Target: a bacterial ParE-like toxin domain-containing protein.

Target sequence: MISRTAERFRKLLADLPKETQRQAREAYAQFKKDPYYPGLHFKRVHSKRPIYAVRISREYRALGIQQDSEIIWFWVGSHTDYDNILKQLRHA

Starting nanobody (VHH) sequence: QLQLVESGGGLVQAGGSMRLSCAASGSITGYYMGWHRQAPGKQRELVAAILYRSKLHYDSVKGRFTISRDNTKNTVYLQMNSLKVEDTAVYYCARSNILNLDEYYWGQGTQVTVSS

Structure prediction before any mutation:
Amino acid sequence: MISRTAERFRKLLADLPKETQRQAREAYAQFKKDPYYPGLHFKRVHSKRPIYAVRISREYRALGIQQDSEIIWFWVGSHTDYDNILKQLRHA
Amino acid sequence: QLQLVESGGGLVQAGGSMRLSCAASGSITGYYMGWHRQAPGKQRELVAAILYRSKLHYDSVKGRFTISRDNTKNTVYLQMNSLKVEDTAVYYCARSNILNLDEYYWGQGTQVTVSS
Repeated sequence: MISRTAERFRKLLADLPKETQRQAREAYAQFKKDPYYPGLHFKRVHSKRPIYAVRISREYRALGIQQDSEIIWFWVGSHTDYDNILKQLRHA
Repeated sequence: QLQLVESGGGLVQAGGSMRLSCAASGSITGYYMGWHRQAPGKQRELVAAILYRSKLHYDSVKGRFTISRDNTKNTVYLQMNSLKVEDTAVYYCARSNILNLDEYYWGQGTQVTVSS
């Protein structure tokens, strides 16, 4: 599975604390080696759309969408905003 | 159909401040709301965006511009401080879907002119 990031994801990440940016780089490296590494919590989060989540840290999450043979990471942010996005996606 | 109406633009001296507003005719909750700008002869560029509490700002405006929103008024704001002549552009409000990253709804734009 090829892993790519959208421009908005990169801009969102750059606006987060430097420690969170470091943790995101570590999670991305772990994802490329083995998506099922413990602590990543890589999982599908939508029943109809191929939308996936990973854990960056206790307080930050990332979301990606699978298109063909690649996943495109399109959002990163707080766990609170993540919960709101998941609720919104269930109604989509 | 969703409508986005920008206001607050005009003429301002360098070093000054200005606040842009974007009123949406429908809900902005759960969408990327953003400000883009287009200077004469340049491509339209993203300035700032907001989704829930997550914000981003383009490097050239970081520390000077701040995006915010009021969901009860379906309105997005761009506070622009320490304005420079190079900030002169038409500023556009946009809404995009978090699932369809290429889909945009655009306002008509508001002119910001920064004079020396």

All structures and outcomes here were predicted by computation and judged at the interface, not measured.

## Round 1: Y32D

Y32D was likely a large setback. In the starting design, the first parent, CDR1 Tyr32 rested against target Arg8 and hydrogen-bonded to the backbone of target Phe74. With aspartate there, no reliable complex emerged. A negative charge might seem suited to a nearby arginine, but it apparently could not replace the ring's reach and surface.

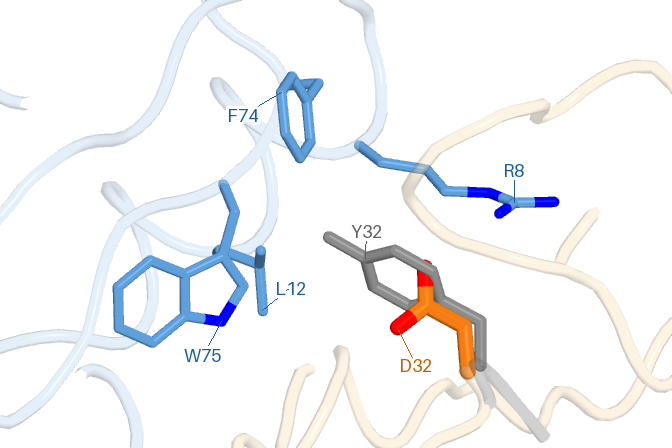
Y32D overlaid on the parent's pose near target Arg8 and Phe74, with the old side chain gray, the new one orange and target residues blue. The close-ups each come from a single predicted structure, whose polar contacts are dashed; the text follows the consensus of the predictions, so the two can differ.

## Round 2: R53H, S54L, Y104E

With R53H, S54L and Y104E, predicted engagement with the target faded sharply. In the parent's CDR2, Arg53 formed a salt bridge with target Asp81 and Ser54 hydrogen-bonded to it, while CDR3 Tyr104 lay against target Arg8 and hydrogen-bonded there. The variant could not be placed with confidence. Exchanging a small hydroxyl for bulky leucine may have hurt, but no replacement could be blamed individually.

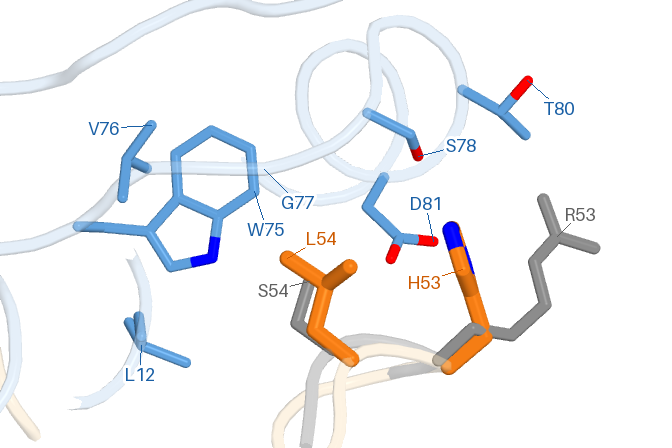
S54L and R53H overlaid on the parent's pose near target Trp75, Ser78 and Asp81.

## Round 3: Y32D, Y52N, I98F

After Y32D, Y52N and I98F, the binder showed a large loss in predicted affinity relative to the parent. CDR2 Tyr52 had covered target Asp81, Asn84 and Ile85, whereas CDR3 Ile98 only grazed the target. No dependable arrangement was found for the variant. Y32D had already done comparable damage alone, so the round said little about the other replacements.

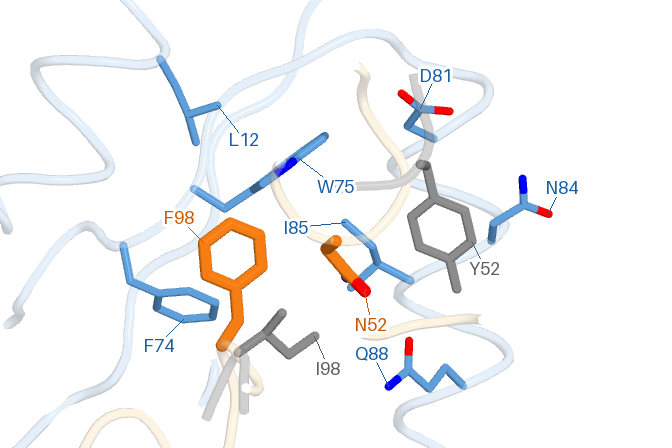
I98F and Y52N overlaid on the parent's pose near target Phe74, Asn84 and Ile85.

## Round 4: S96Y

On this prediction, S96Y would make binding much weaker. CDR3 Ser96 had hydrogen-bonded to target Arg8, and the tyrosine variant had no well-defined position on the target. Tyrosine keeps a hydroxyl but carries it much farther out, on a ring that probably did not fit.

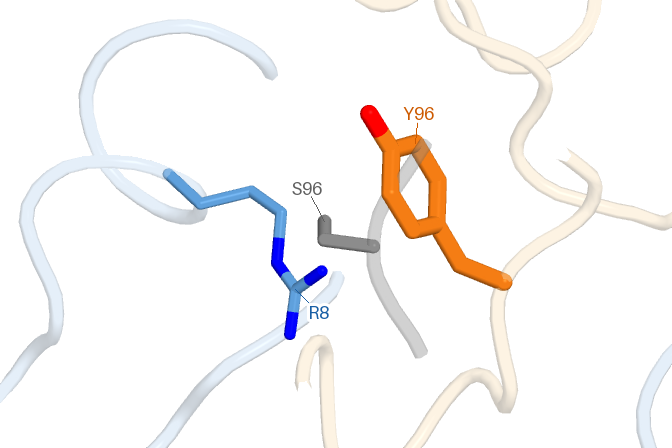
S96Y beside target Arg8.

## Round 5: R53H, K55T, Y104W

Together, R53H, K55T and Y104W were likely an improvement. In CDR2, His53 exchanged the salt bridge to target Asp81 for a hydrogen bond and kept its backbone bond. Binder Lys55 had hardly reached target Leu12 and Asp15, but Thr55 hydrogen-bonded to Asp15. CDR3 Trp104 still lay against target Arg8, without tyrosine's hydrogen bond.

Elsewhere, binder Ser54, His57 and the Leu101 backbone gained hydrogen bonds to target Trp75, Asp15 and Arg8, respectively. The wider polar network may explain the gain, though no single replacement could be credited. This variant became the parent.

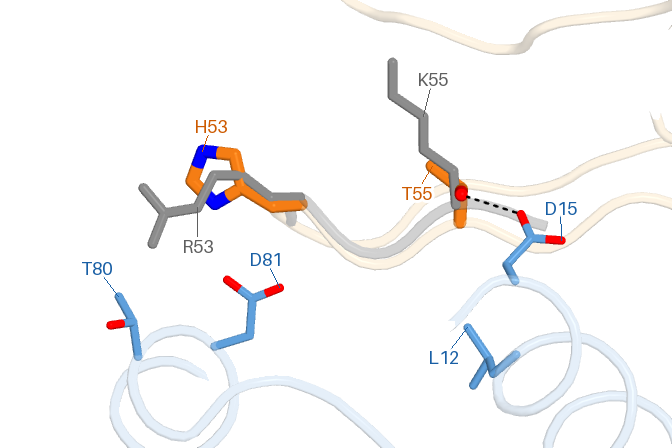
R53H and K55T with target Leu12, Asp15 and Asp81.

## Round 6: Y52S

Y52S was likely a major setback. The parent's Tyr52 lay across Asp81, Asn84 and Ile85 on a target helix and hydrogen-bonded to target Gln88. The serine variant yielded no trustworthy complex. Serine presumably could neither cover the helix nor extend its hydroxyl as far.

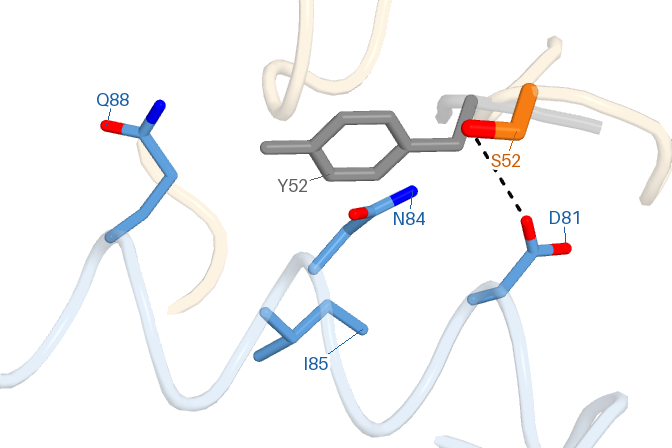
Y52S with target Asp81, Asn84, Ile85 and Gln88.

## Round 7: G30S, H57W, L99V

The G30S, H57W and L99V variant's modelled engagement faded. CDR1 Ser30 touched target Gln88 without the backbone hydrogen bond that Gly30 had made, and CDR2 Trp57 lost histidine's bond to target Asp15. In CDR3, Leu99 had met target Ile51 and Leu89, while the shorter valine met target Arg49 and Phe74.

Other losses included the salt bridge from framework Asp59 to target Lys11 and the hydrogen bond from binder Tyr52 to target Gln88. The cost may therefore have been spread across the interface.

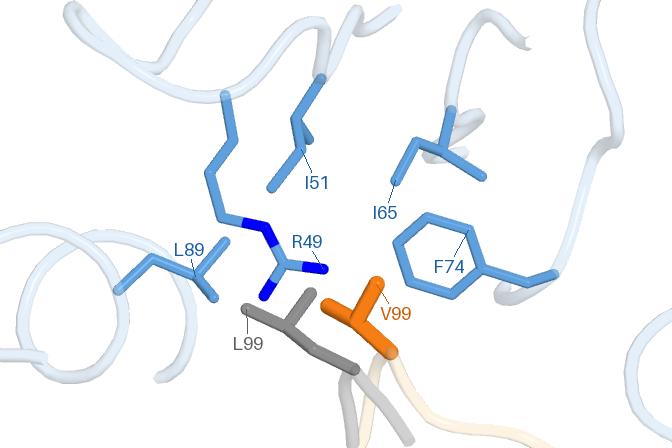
L99V among target Arg49, Ile51, Phe74 and Leu89.

## Round 8: L51N, L56E, W104Q

After L51N, L56E and W104Q, computed affinity fell below the parent's. Binder Leu51 had rested on target Ile85, binder Leu56 on target Arg8, Lys11 and Leu12, and binder Trp104 on target Arg8. None of the polar replacements held a steady contact, and the nanobody sat in a different pose. The original placement probably depended on some of this nonpolar surface.

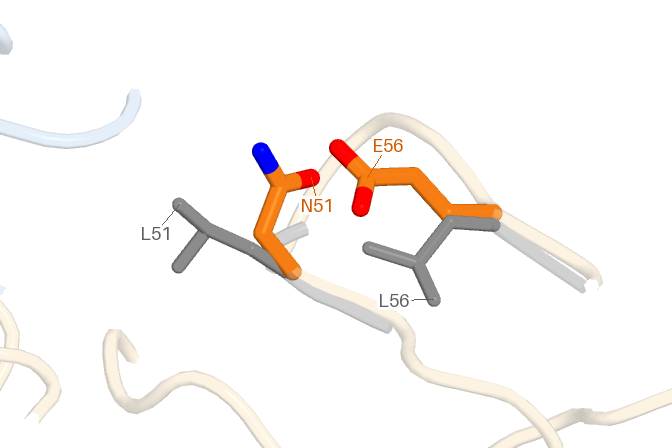
L56E and L51N, with the parent overlaid on the variant's pose and no target residue near enough to draw.

## Round 9: G30N, H53K, I98Y

G30N, H53K and I98Y were predicted to make binding far weaker. In the parent, the Gly30 backbone bonded to target Gln88, His53 bonded to target Asp81, and Ile98 leaned on target Ile85. The variant's placement was too uncertain to read contacts from. Crowding by the larger residues at positions 30 and 98 was one possible cause.

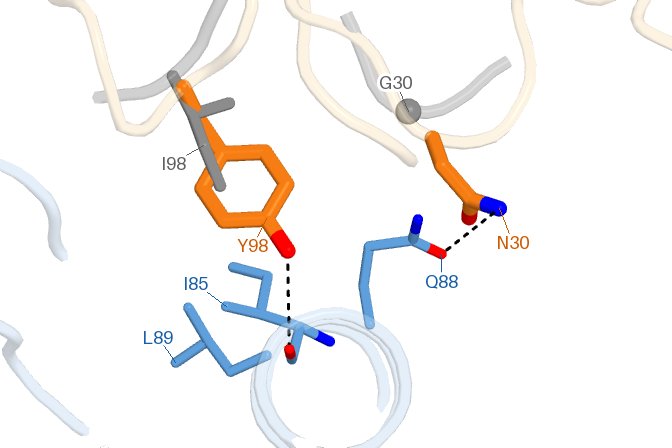
I98Y and G30N near target Ile85, Gln88 and Leu89.

## Round 10: L101P

L101P was likely a wash. In CDR3, proline kept leucine's backbone hydrogen bond and packing with target Arg8 but gave up target Phe74. Gains elsewhere included a salt bridge from binder Asp102 to target Arg8, while binder Ser54 lost its bond to target Trp75. These changes seemed to cancel, and the parent stayed as it was.

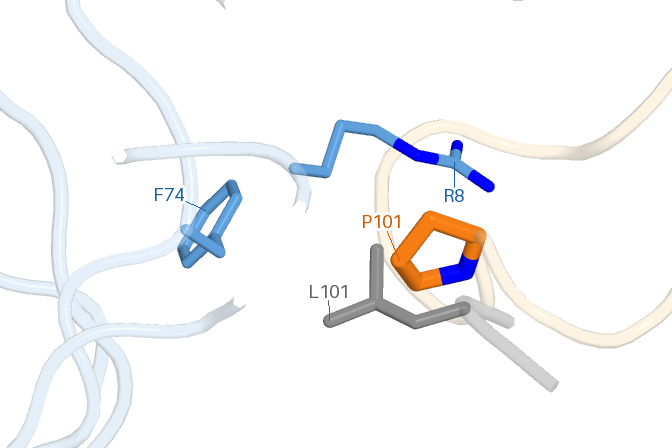
L101P with target Arg8 and Phe74.

## Round 11: S96D

The S96D variant's predicted engagement dropped steeply. Binder Ser96 had hydrogen-bonded to target Arg8. Aspartate could in principle have made a salt bridge there, yet no credible complex resulted. Taken with S96Y, this suggested a site suited to a small, neutral side chain.

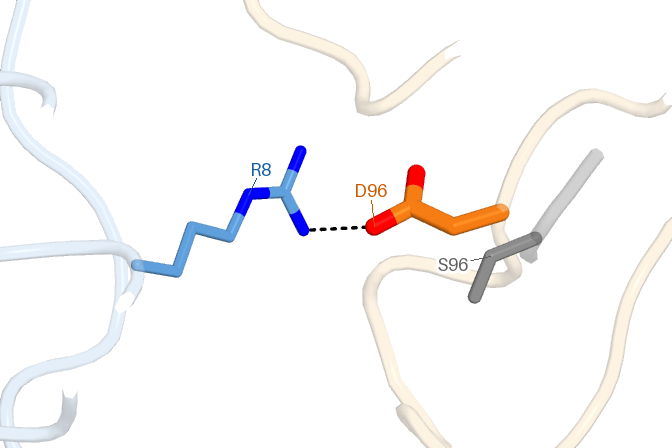
S96D beside target Arg8.

## Round 12: H57Y

After H57Y, the binder showed a loss in expected affinity relative to the parent. CDR2 His57 had hydrogen-bonded to target Asp15, which tyrosine only brushed. Binder Ser54, Thr55 and Lys62 also lost their bonds to target Trp75, Asp15 and the Ala14 backbone, respectively. The longer side chain may have misplaced the donor group and disturbed its neighbours.

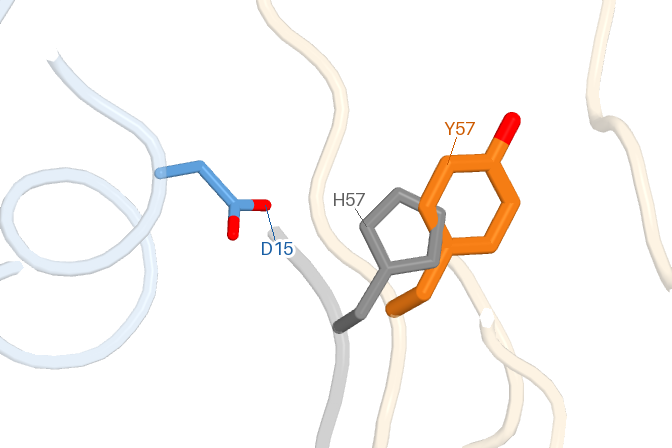
H57Y beside target Asp15.

## Round 13: H53T

On this prediction, H53T would make binding stronger. Binder Thr53 kept histidine's backbone and side-chain hydrogen bonds to target Asp81 and also packed against that residue. A short, branched side chain bearing a hydroxyl probably fitted the carboxylate more closely. The replacement was carried into the parent.

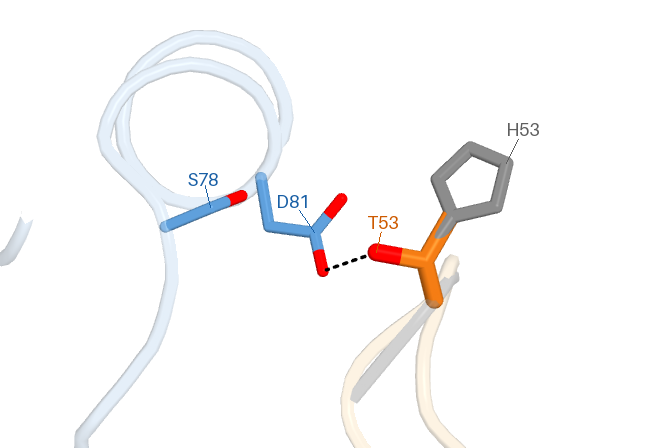
H53T with target Ser78 and Asp81.

## Round 14: L101P

L101P, now made alongside Thr53, was likely an improvement. Binder Leu101 had rested on target Phe74, whereas proline rested on target Arg8 and preserved the backbone bond to it. Binder Asp102 again gained a salt bridge to that arginine, although binder Ser96 lost its bond there. Binder Ile98 moved from target Leu89 to Ile85, and binder Leu99 left target Ile51.

Proline may have steadied CDR3, but the contacts did not clearly explain the difference from round 10. This variant became the parent.

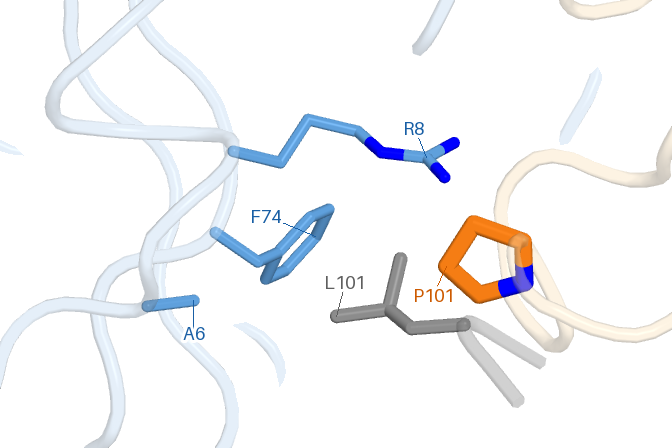
L101P with target Ala6, Arg8 and Phe74.

## Round 15: T53S, L56K, L99A

With T53S, L56K and L99A, modelled engagement faded greatly. The pose shifted, and binder Ser53 lacked threonine's bonds to target Asp81. Binder Lys56 formed a salt bridge with target Asp15 but lost leucine's packing against target Arg8 and Lys11. Binder Ala99 only skimmed the surface, where leucine had met target Arg49 and Leu89. Hydrogen bonds to target Gln88 also disappeared. The new charge pair apparently could not offset these losses.

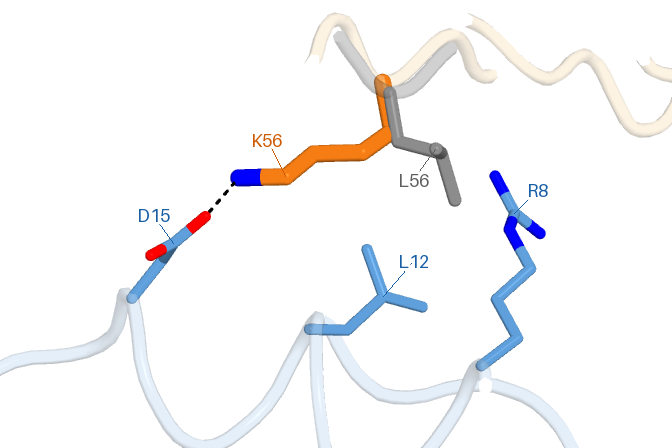
L56K near target Arg8, Leu12 and Asp15, with the parent overlaid on the variant's pose.

## Round 16: Y32W

After Y32W, predicted affinity fell far below the parent's. Binder Tyr32 had by then packed only against target Arg8, while tryptophan also reached target Leu12 and Trp75 and bonded to the target's Phe74 backbone. However, binder Gly30 and Tyr52 lost their hydrogen bonds to target Gln88, as did binder Thr55 to target Asp15. Making room for the larger ring may have pulled the rest of the interface out of alignment.

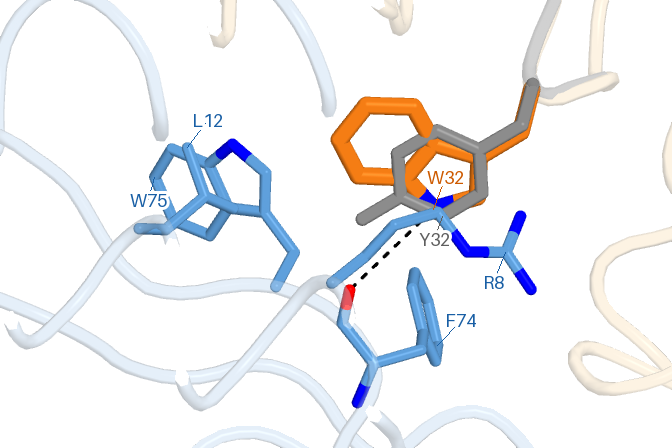
Y32W near target Arg8, Leu12, Phe74 and Trp75, with the parent overlaid on the variant's pose.

## Round 17: Y32D, T53R, L56E

Y32D, T53R and L56E were predicted to make binding much weaker. They removed binder Tyr32 and Leu56 from the helix carrying target Arg8, and binder Thr53 from its place against target Asp81. No convincing pose remained. Arg53 had been tolerated in the starting design, so the new acidic residues were the likelier cause, especially given round 1.

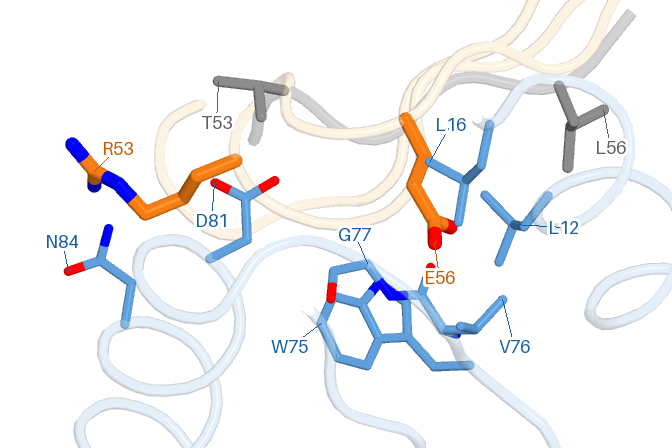
T53R and L56E overlaid on the parent's pose near target Leu12, Trp75 and Asp81.

## Round 18: W104Y

W104Y was likely an improvement. In this parent, CDR3 Trp104 made only glancing contact with target Arg8. Tyrosine restored the hydrogen bond seen in the starting design, presumably through its hydroxyl, and binder Leu99 gained packing against target Ile51 and Phe74. The replacement was kept, raising the possibility that round 5 had gained despite its tryptophan.

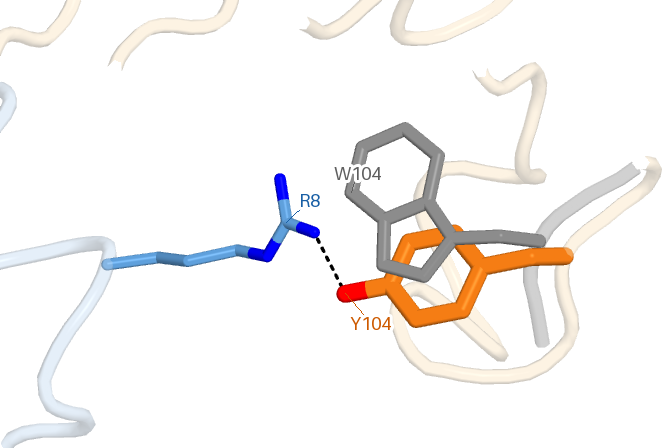
W104Y beside target Arg8.

## The final design and what the predictions favored

The round 18 variant was the best overall, with a confidently predicted interface that ranked far above the start. Its net replacements were R53T, K55T and L101P.

Final sequence: QLQLVESGGGLVQAGGSMRLSCAASGSITGYYMGWHRQAPGKQRELVAAILYTSTLHYDSVKGRFTISRDNTKNTVYLQMNSLKVEDTAVYYCARSNILNPDEYYWGQGTQVTVSS

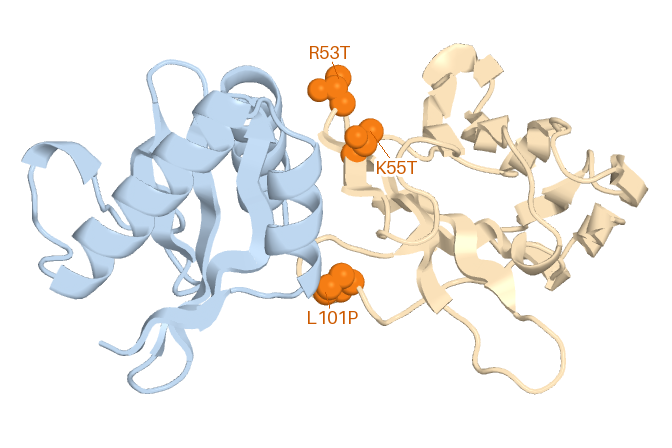
The whole final complex, with the target pale blue, the binder pale orange and side chains that differ from the start as orange spheres.

Around target Arg8, the predictions favored tyrosines at binder positions 32 and 104, a small neutral serine at 96 and, once Thr53 was present, proline at 101. At the target's aspartates they favored compact hydrogen-bond donors: binder Thr53 and Ser54 for Asp81, and binder Thr55 and His57 for Asp15.

They also favored broad nonpolar cover. Binder Tyr52 lay along the helix carrying target Ile85 and, with the Gly30 backbone, held target Gln88. Binder Leu56 covered target Arg8, Lys11 and Leu12, while binder Leu51, Ile98 and Leu99 met the patch around target Ile51, Phe74, Ile85 and Leu89. These aliphatic binder residues and Gly30 were changed only in combinations, so their individual importance was less certain.

The predictions disfavored aspartate at binder positions 32 and 96, extra bulk at 32, 57 and 96, and loss of the ring at 52. Combinations that shortened the contacting leucines or made them polar also fared poorly, as did local gains that cost hydrogen bonds elsewhere on the interface.